Interface mutations in a minibinder designed against an Orbilia ACB domain-containing protein

The target, an ACB domain-containing protein from Orbilia, is represented by this sequence: MPPTKPTPFTLATITAIKHLTPKIESNPDPLQSIRDSTSLYGLYMQATIGDYRRPFPTNPDIYERTAWLKWMSHKGMSQAEAQKQYVEMVSRLMAEYGVED

The starting design is an 87-residue minibinder: SEEELEELLEEGMNEIYADMIEVGILVMKRRGMPFSKKTRKRVSKILDKFAAKLRKDKKKAVKAYKDPKKRKKMGKDLEKFMDKELD

Predicted starting complex, target first:
């Protein structure tokens, strides 16, 4: 049965997909764009899967490589702590990118 | 233990690689290169070549990276290497 009330993590994920990620991807500063998008990815993967399991496929681009490094940096962090940090990061980035909710 | 040392060396190498990516992005900007997936893959391969040289002696690389002067020289060496590979 689906949950009757979404968790803060689920709400943050929906908000990030619908409103935040498009603004990050449109950021004309590629360094800031890669830092923000990969930081969200790293926490999301730790929050959902936990510690990294396998290297990314061979021949990644720099965005894919950075995302992998961000995920690896959370090794040992509990999924609950990663969910909390993800929610907090979505909130901070929404303020930074001017996303109103 | 040997496992703990190897983990610390890998963490150090990952830190160096993260900084190398930032240098790579700055080189792409300076050269007016598009940030397409094809170009990002080309740059990633160049960074991997440079990182492979460092990984031949991870202890030396991680130790050198802690020294601000050697860290700055390493960044400049990377920039020169990238310019040569991209020319």
């Amino acid at each position: 049965m689906p949950p009757t009330k979404p968790t803060p993590f689920t709400l943050a994920t929906i908000t990030a997909i619908k409103h935040l990620t498009p603004k990050i991807e449109s950021n004309p500063d590629p360094l800031q764009s890669i830092r923000d998008s990969t930081s969200l990815y790293g926490l999301y993967m730790q929050a959902t899967i936990g510690d990294y399991r396998r290297p990314f496929p061979t021949n990644p681009d720099i965005y894919e490589r950075t995302a992998w490094l961000k995920w690896m940096s959370h090794k040992g962090m509990s999924q609950a702590e990663a969910q909390k940090q993800y929610v907090e990061m979505v909130s901070r980035l929404m303020a930074e990118y001017g996303v109103e909710d | 233990s040997e496992e703990e040392l190897e983990e610390l060396l890998e963490e150090g190498m990952n830190e160096i690689y993260a900084d190398m990516i930032e240098v790579g992005i700055l080189v792409m900007k300076r050269r007016g290169m598009p940030f397409s997936k094809k170009t990002r893959k080309r740059v990633s391969k160049i960074l991997d070549k440079f990182a492979a040289k460092l990984r031949k002696d991870k202890k030396k690389a991680v130790k050198a990276y802690k020294d601000p002067k050697k860290r700055k020289k390493m960044g400049k060496d990377l920039e020169k290497f990238m310019d040569k590979e991209l020319d």

The site spans two stretches of the target, around Pro30 to Arg35 and Asn59 to Lys75, where hydrophobic side chains lie among charged ones. Binder helix 1 runs across both, and helix 2 lies against target Pro60 to Glu64. All structures and binding changes described here are computed, with no laboratory measurement. Each mutant is built on and compared with the reference, the best design up to that point.

According to the prediction, the R40N mutant binds the target worse than the reference. Binder Arg40, in helix 2, rests against target Asp61, Ile62 and Tyr63 and forms a salt bridge with Asp61. Asparagine is uncharged and probably too short to replace these interactions, although the mutant cannot be placed on the target reliably enough to tell.

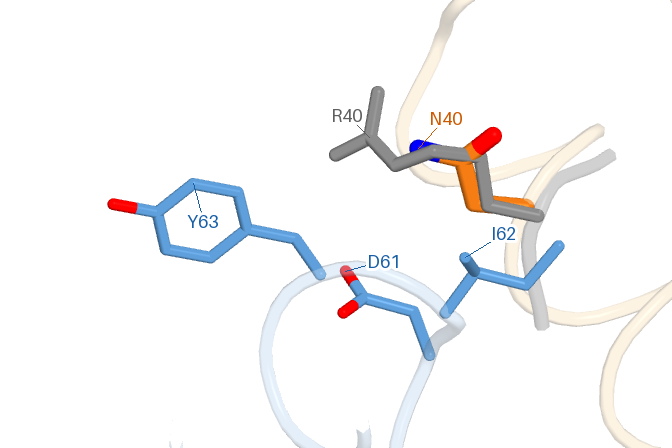
R40N beside target Asp61, Ile62 and Tyr63, with the old side chain in gray, the new one in orange and target residues in blue. Only one of the repeated predictions is pictured each time, with dashes for its possible hydrogen bonds; the discussion ignores those that don't recur across predictions.

The K45S mutation is expected to spare affinity for the target. Binder Lys45, in helix 2, only grazes target Asn59, and serine makes no lasting contact, so there appears to be little to lose. The reference keeps its lysine.

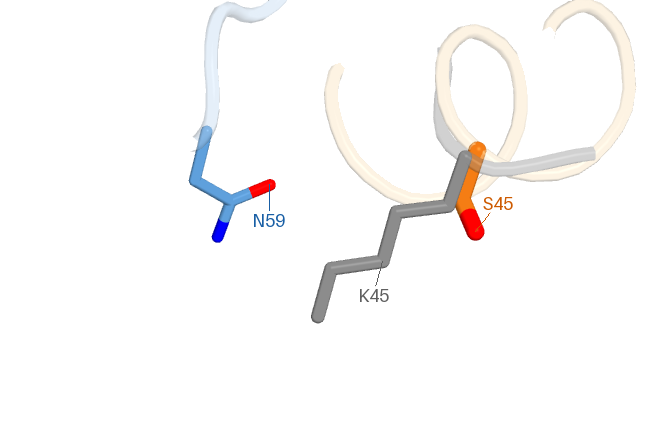
K45S beside target Asn59.

K45G is likely a wash. Glycine also gives up the marginal contact with target Asn59. It tends to destabilize helices, but no such cost is evident here, and the reference is unchanged.

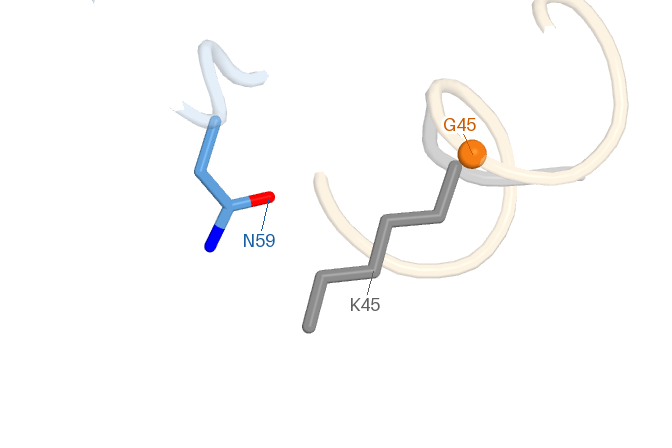
K45G beside target Asn59.

Applied to this binder, R40L is predicted to be detrimental to binding. Leucine offers hydrophobic surface but cannot replace the salt bridge to target Asp61. No reliable complex emerges, so a need for a polar group at this position is only an inference. Arg40 stays in the binder.

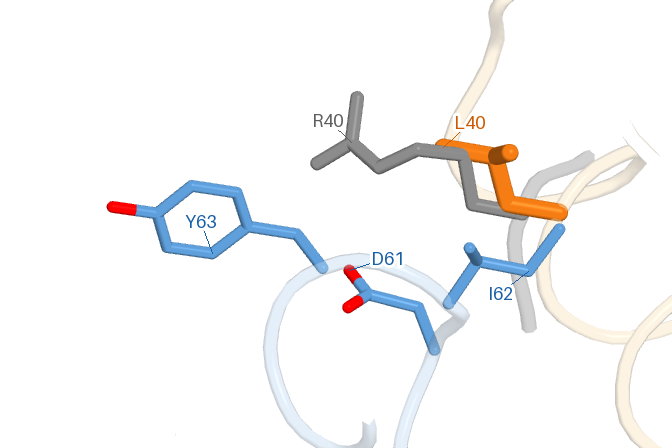
R40L beside target Asp61, Ile62 and Tyr63.

The K41Q mutant is predicted to bind better than the reference. Binder Lys41, in helix 2, lies against target Asp61; glutamine preserves that contact and adds a hydrogen bond to the backbone of target Asn59. Elsewhere, binder Leu26 now meets target Leu31, and binder Lys37 forms a salt bridge with target Asp61. The hydrogen bond may help seat helix 2 on the target loop. K41Q is carried forward.

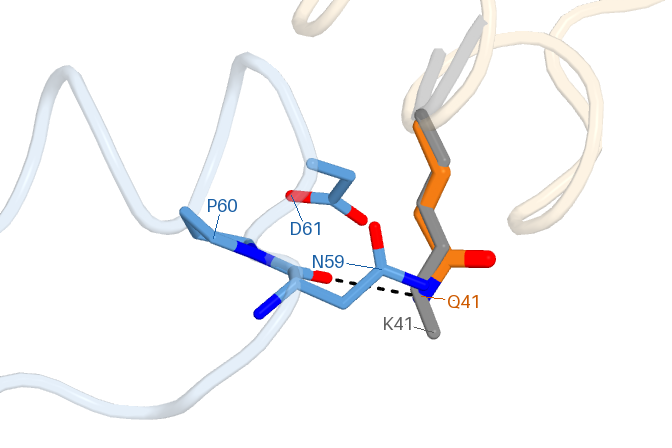
K41Q beside target Asn59, Pro60 and Asp61.

Together, N14I and D48Y severely compromise predicted affinity. In the reference, binder Asn14 in helix 1 touches target Leu69, and binder Asp48 in helix 2 pairs with target Arg65. The mutations introduce a branched hydrophobic residue and replace an acid with a bulky ring. The resulting binding mode is uncertain, and the loss cannot be assigned to either mutation. Neither is kept.

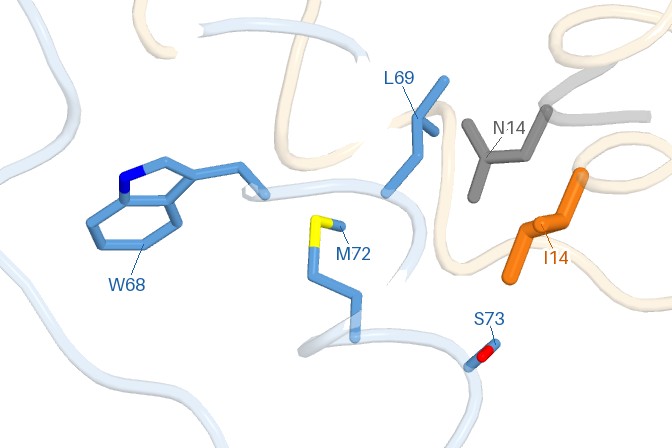
N14I beside target Trp68, Leu69, Met72 and Ser73.

L47M is likely a setback. Binder Leu47, in helix 2, brushes target Ile62, whereas methionine has no stable target contact, and binder Leu26 also parts from target Leu31. The more flexible side chain may alter how the binder helices sit together. Leucine is retained.

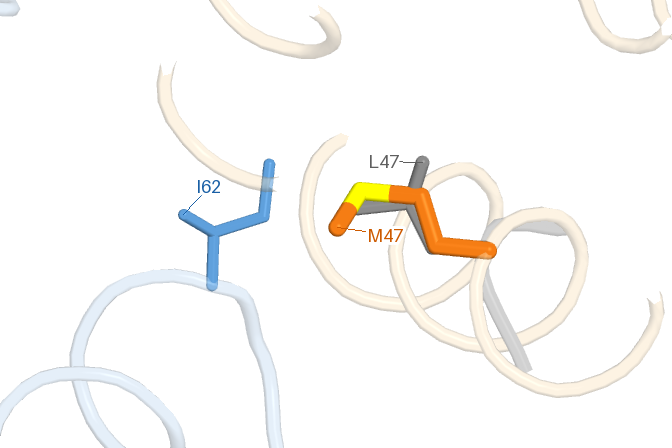
L47M beside target Ile62.

A18L is predicted to be highly beneficial for binding. Binder Ala18, in helix 1, scarcely reaches target Leu69, while leucine packs against both Thr66 and Leu69 of the target. The larger hydrophobic side chain probably fills space left open between the two helices and shields nonpolar surface from water. This mutant becomes the reference.

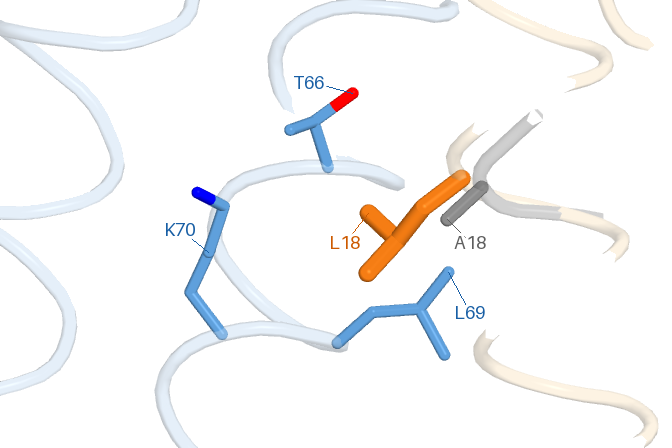
A18L beside target Thr66, Leu69 and Lys70.

In the prediction, the V43F mutant binds far worse than the reference. Valine and phenylalanine at this helix 2 position both contact target Ile62, but the mutant loses the hydrogen bond from binder Gln41 to target Asn59. The large ring may push helix 2 out of position along the target loop. Valine is retained.

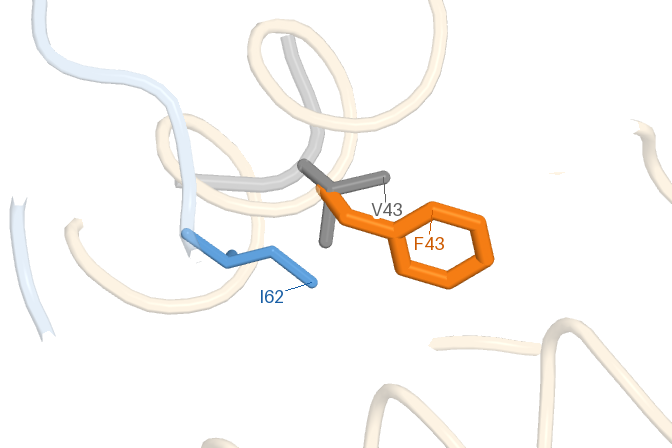
V43F beside target Ile62.

The L18E mutation lowers computed affinity. Glutamate still touches target Leu69 and gains a salt bridge to target Lys70, but loses leucine's packing against target Thr66. The ion pair apparently does not repay the lost hydrophobic contact and the cost of partly burying a charge. The binder keeps Leu18.

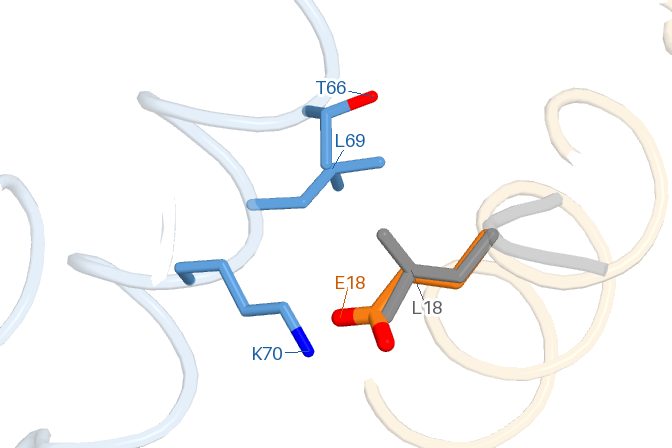
L18E beside target Thr66, Leu69 and Lys70.

The combination of E4D and L9M is likely to make no difference. Both positions lie early in binder helix 1, and neither engages the target consistently before or after mutation. The changes are also conservative, one preserving an acid and the other a hydrophobic residue. They are not carried forward.

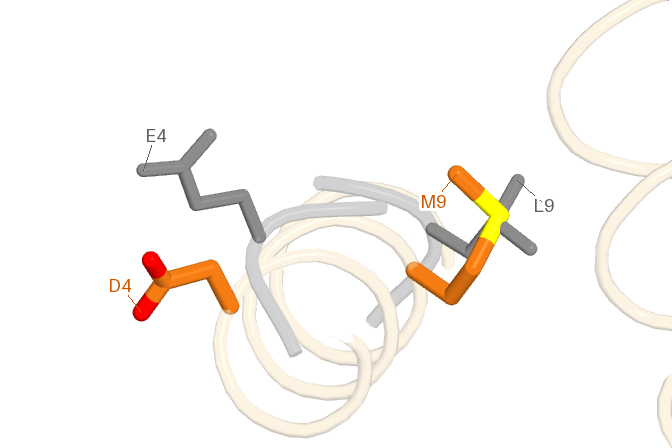
E4D and L9M, with no target residue near enough to be drawn.

Applied to the reference, V43L is predicted to be strongly detrimental. Leucine maintains the contact with target Ile62, and new interactions appear: binder Ile21 with target Ile62, binder Met28 with target Pro30, and a salt bridge from binder Lys29 to target Asp29. However, binder Leu26 leaves target Leu31, and binder Gln41 loses its hydrogen bond to target Asn59. As with phenylalanine, extra bulk seems to shift the interface, and the added contacts do not compensate. Valine stays.

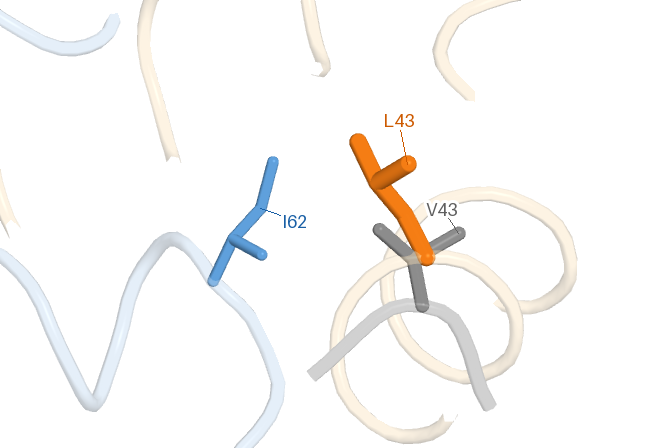
V43L beside target Ile62.

The R40A mutant is modelled as binding far worse than the reference. Alanine removes most of the side chain that covers target Asp61 and Ile62, along with the charge that pairs with Asp61, and no dependable bound structure results. Taken with the asparagine and leucine mutants, this suggests that the position needs both reach and polarity. The mutation is discarded.

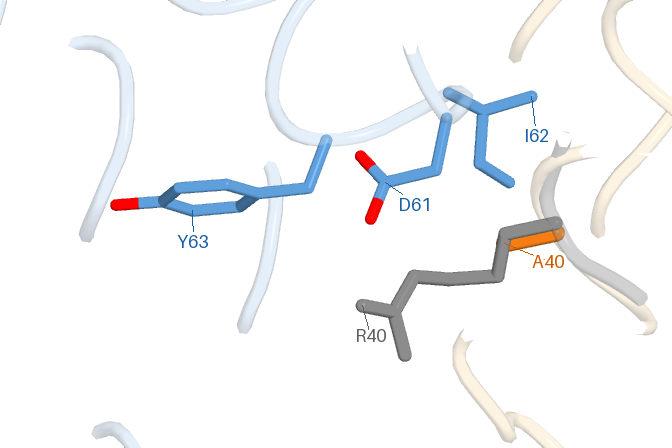
R40A beside target Asp61, Ile62 and Tyr63.

The paired mutations R40Q and S44L boost predicted affinity. Binder Gln40 gives up the arginine salt bridge but still lies against target Asp61 and Ile62, and it hydrogen bonds to the Ile62 backbone. One helical turn along, binder Leu44 trades serine's hydrogen bond to the target Pro60 backbone for packing across target Pro60, Asp61, Ile62 and Arg65. Binder Leu18 also reaches target Lys70, while binder Lys37 loses its salt bridges to target Asp61 and Glu64, and binder Gln41 leaves Asp61. Broader packing and the new backbone bond plausibly outweigh these losses, though neither mutation can be credited alone. Both enter the reference.

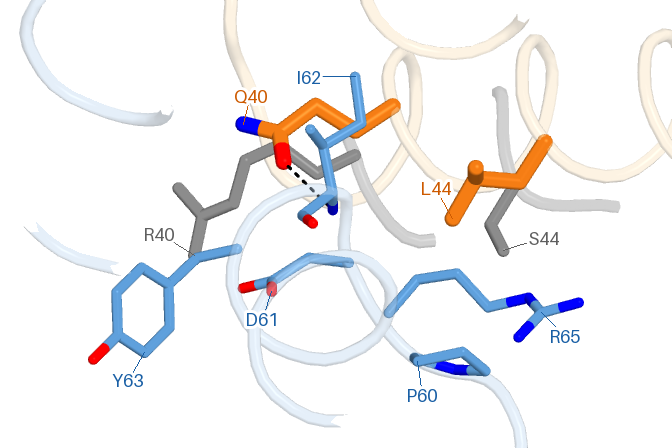
S44L and R40Q beside target Pro60, Asp61, Ile62, Tyr63 and Arg65.

I25T is likely a step backward. Binder Ile25, in helix 1, bridges the two stretches of the site by touching target Pro30, Leu31 and Ile62. Threonine holds only Leu31, and binder Leu18 loses contact with target Lys70. A smaller, more polar residue appears to cover this hydrophobic patch poorly, and isoleucine is kept.

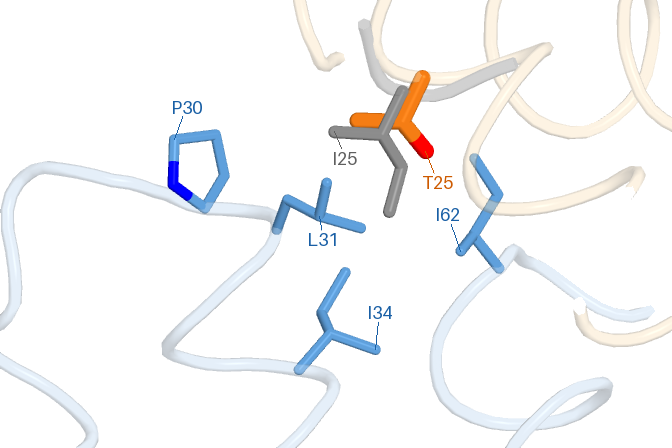
I25T beside target Pro30, Leu31, Ile34 and Ile62.

In this binder, L18N is predicted to weaken binding. Leucine sits against target Thr66, Leu69 and Lys70, all of which asparagine only skims. Because the two side chains are similar in shape, the result points to a need for hydrophobic surface, in line with the glutamate mutant. Leucine remains.

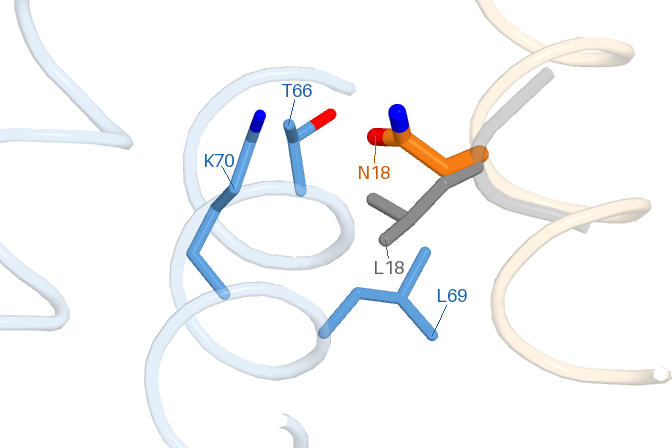
L18N beside target Thr66, Leu69 and Lys70.

According to the prediction, the Q41K mutant binds about as well as the reference. The restored lysine makes the same backbone hydrogen bond and packing contact with target Asn59 as glutamine, and also touches target Pro60 and Asp61. Salt bridges form from binder Lys37 to target Asp61 and from binder Asp48 to target Arg65, while binder Gln40 and Leu44 lose contact with target Asp61 and Pro60, respectively. Lysine lacks the Asn59 bond in the starting design, so that bond may matter more than which residue supplies it. The reference keeps Gln41.

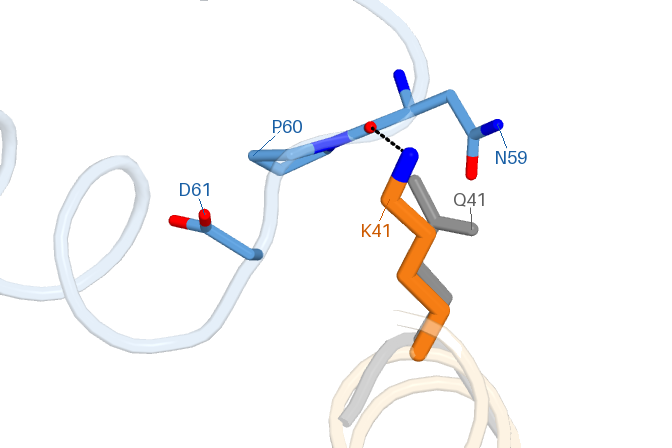
Q41K beside target Asn59, Pro60 and Asp61.

The Q40M mutation is expected to compromise affinity. Methionine has similar reach to glutamine and still contacts target Asp61 and Ile62, but the hydrogen bond to the Ile62 backbone disappears. This supports the inference that binder position 40 needs a polar tip as well as length. Glutamine is retained.

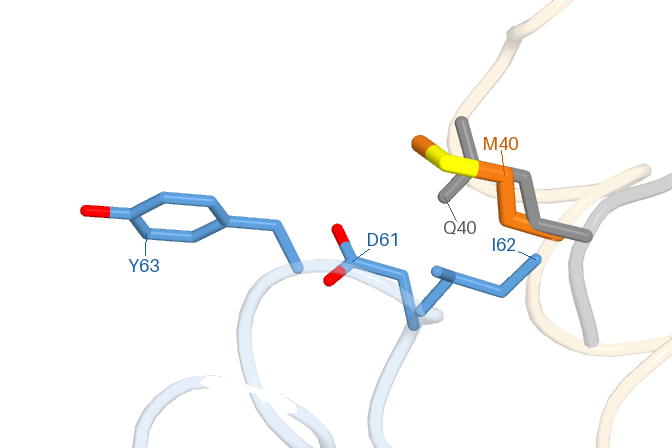
Q40M beside target Asp61, Ile62 and Tyr63.

The best design overall carries A18L, R40Q, K41Q and S44L. It is predicted to bind far better than the starting design, and its interface is modelled with confidence. Its sequence is: SEEELEELLEEGMNEIYLDMIEVGILVMKRRGMPFSKKTQQRVLKILDKFAAKLRKDKKKAVKAYKDPKKRKKMGKDLEKFMDKELD

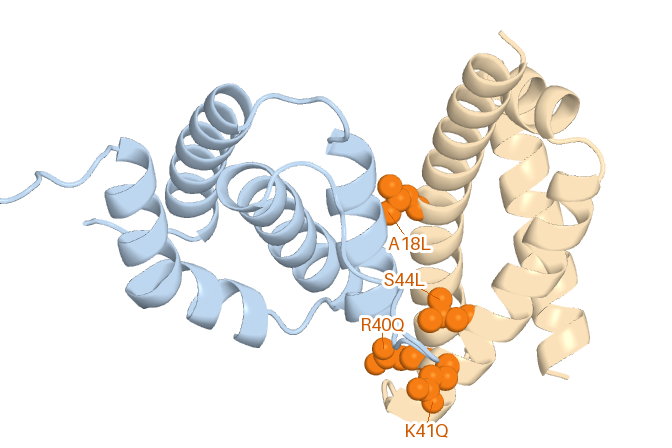
The final complex, with the target in pale blue, the binder in pale orange and the side chains that differ from the start as orange spheres.

The predictions favor a binder whose helix 1 presents a hydrophobic face to the target. Binder Leu18 covers target Thr66, Leu69 and Lys70, and binder Ile25 spans target Pro30, Leu31 and Ile62. The polar or charged replacements tried at these positions all lower predicted affinity, even one that adds a salt bridge. Binder Tyr17 and Ile21 pack around target Arg65, and binder Glu7, Glu22 and Lys29 pair with target Lys75, Arg35 and Asp29, respectively, although no mutant tests their contributions.

On binder helix 2, the predictions favor long polar side chains at positions 40 and 41 that can hydrogen bond to the target backbone at Ile62 and Asn59, with Gln40 accompanied by leucine at position 44. They prefer the compact valine at position 43 and leucine over methionine at position 47, while the changes tried at binder positions 4, 9 and 45 matter little. They argue against a short or nonpolar residue at position 40, added bulk at position 43, and the combination of N14I with D48Y.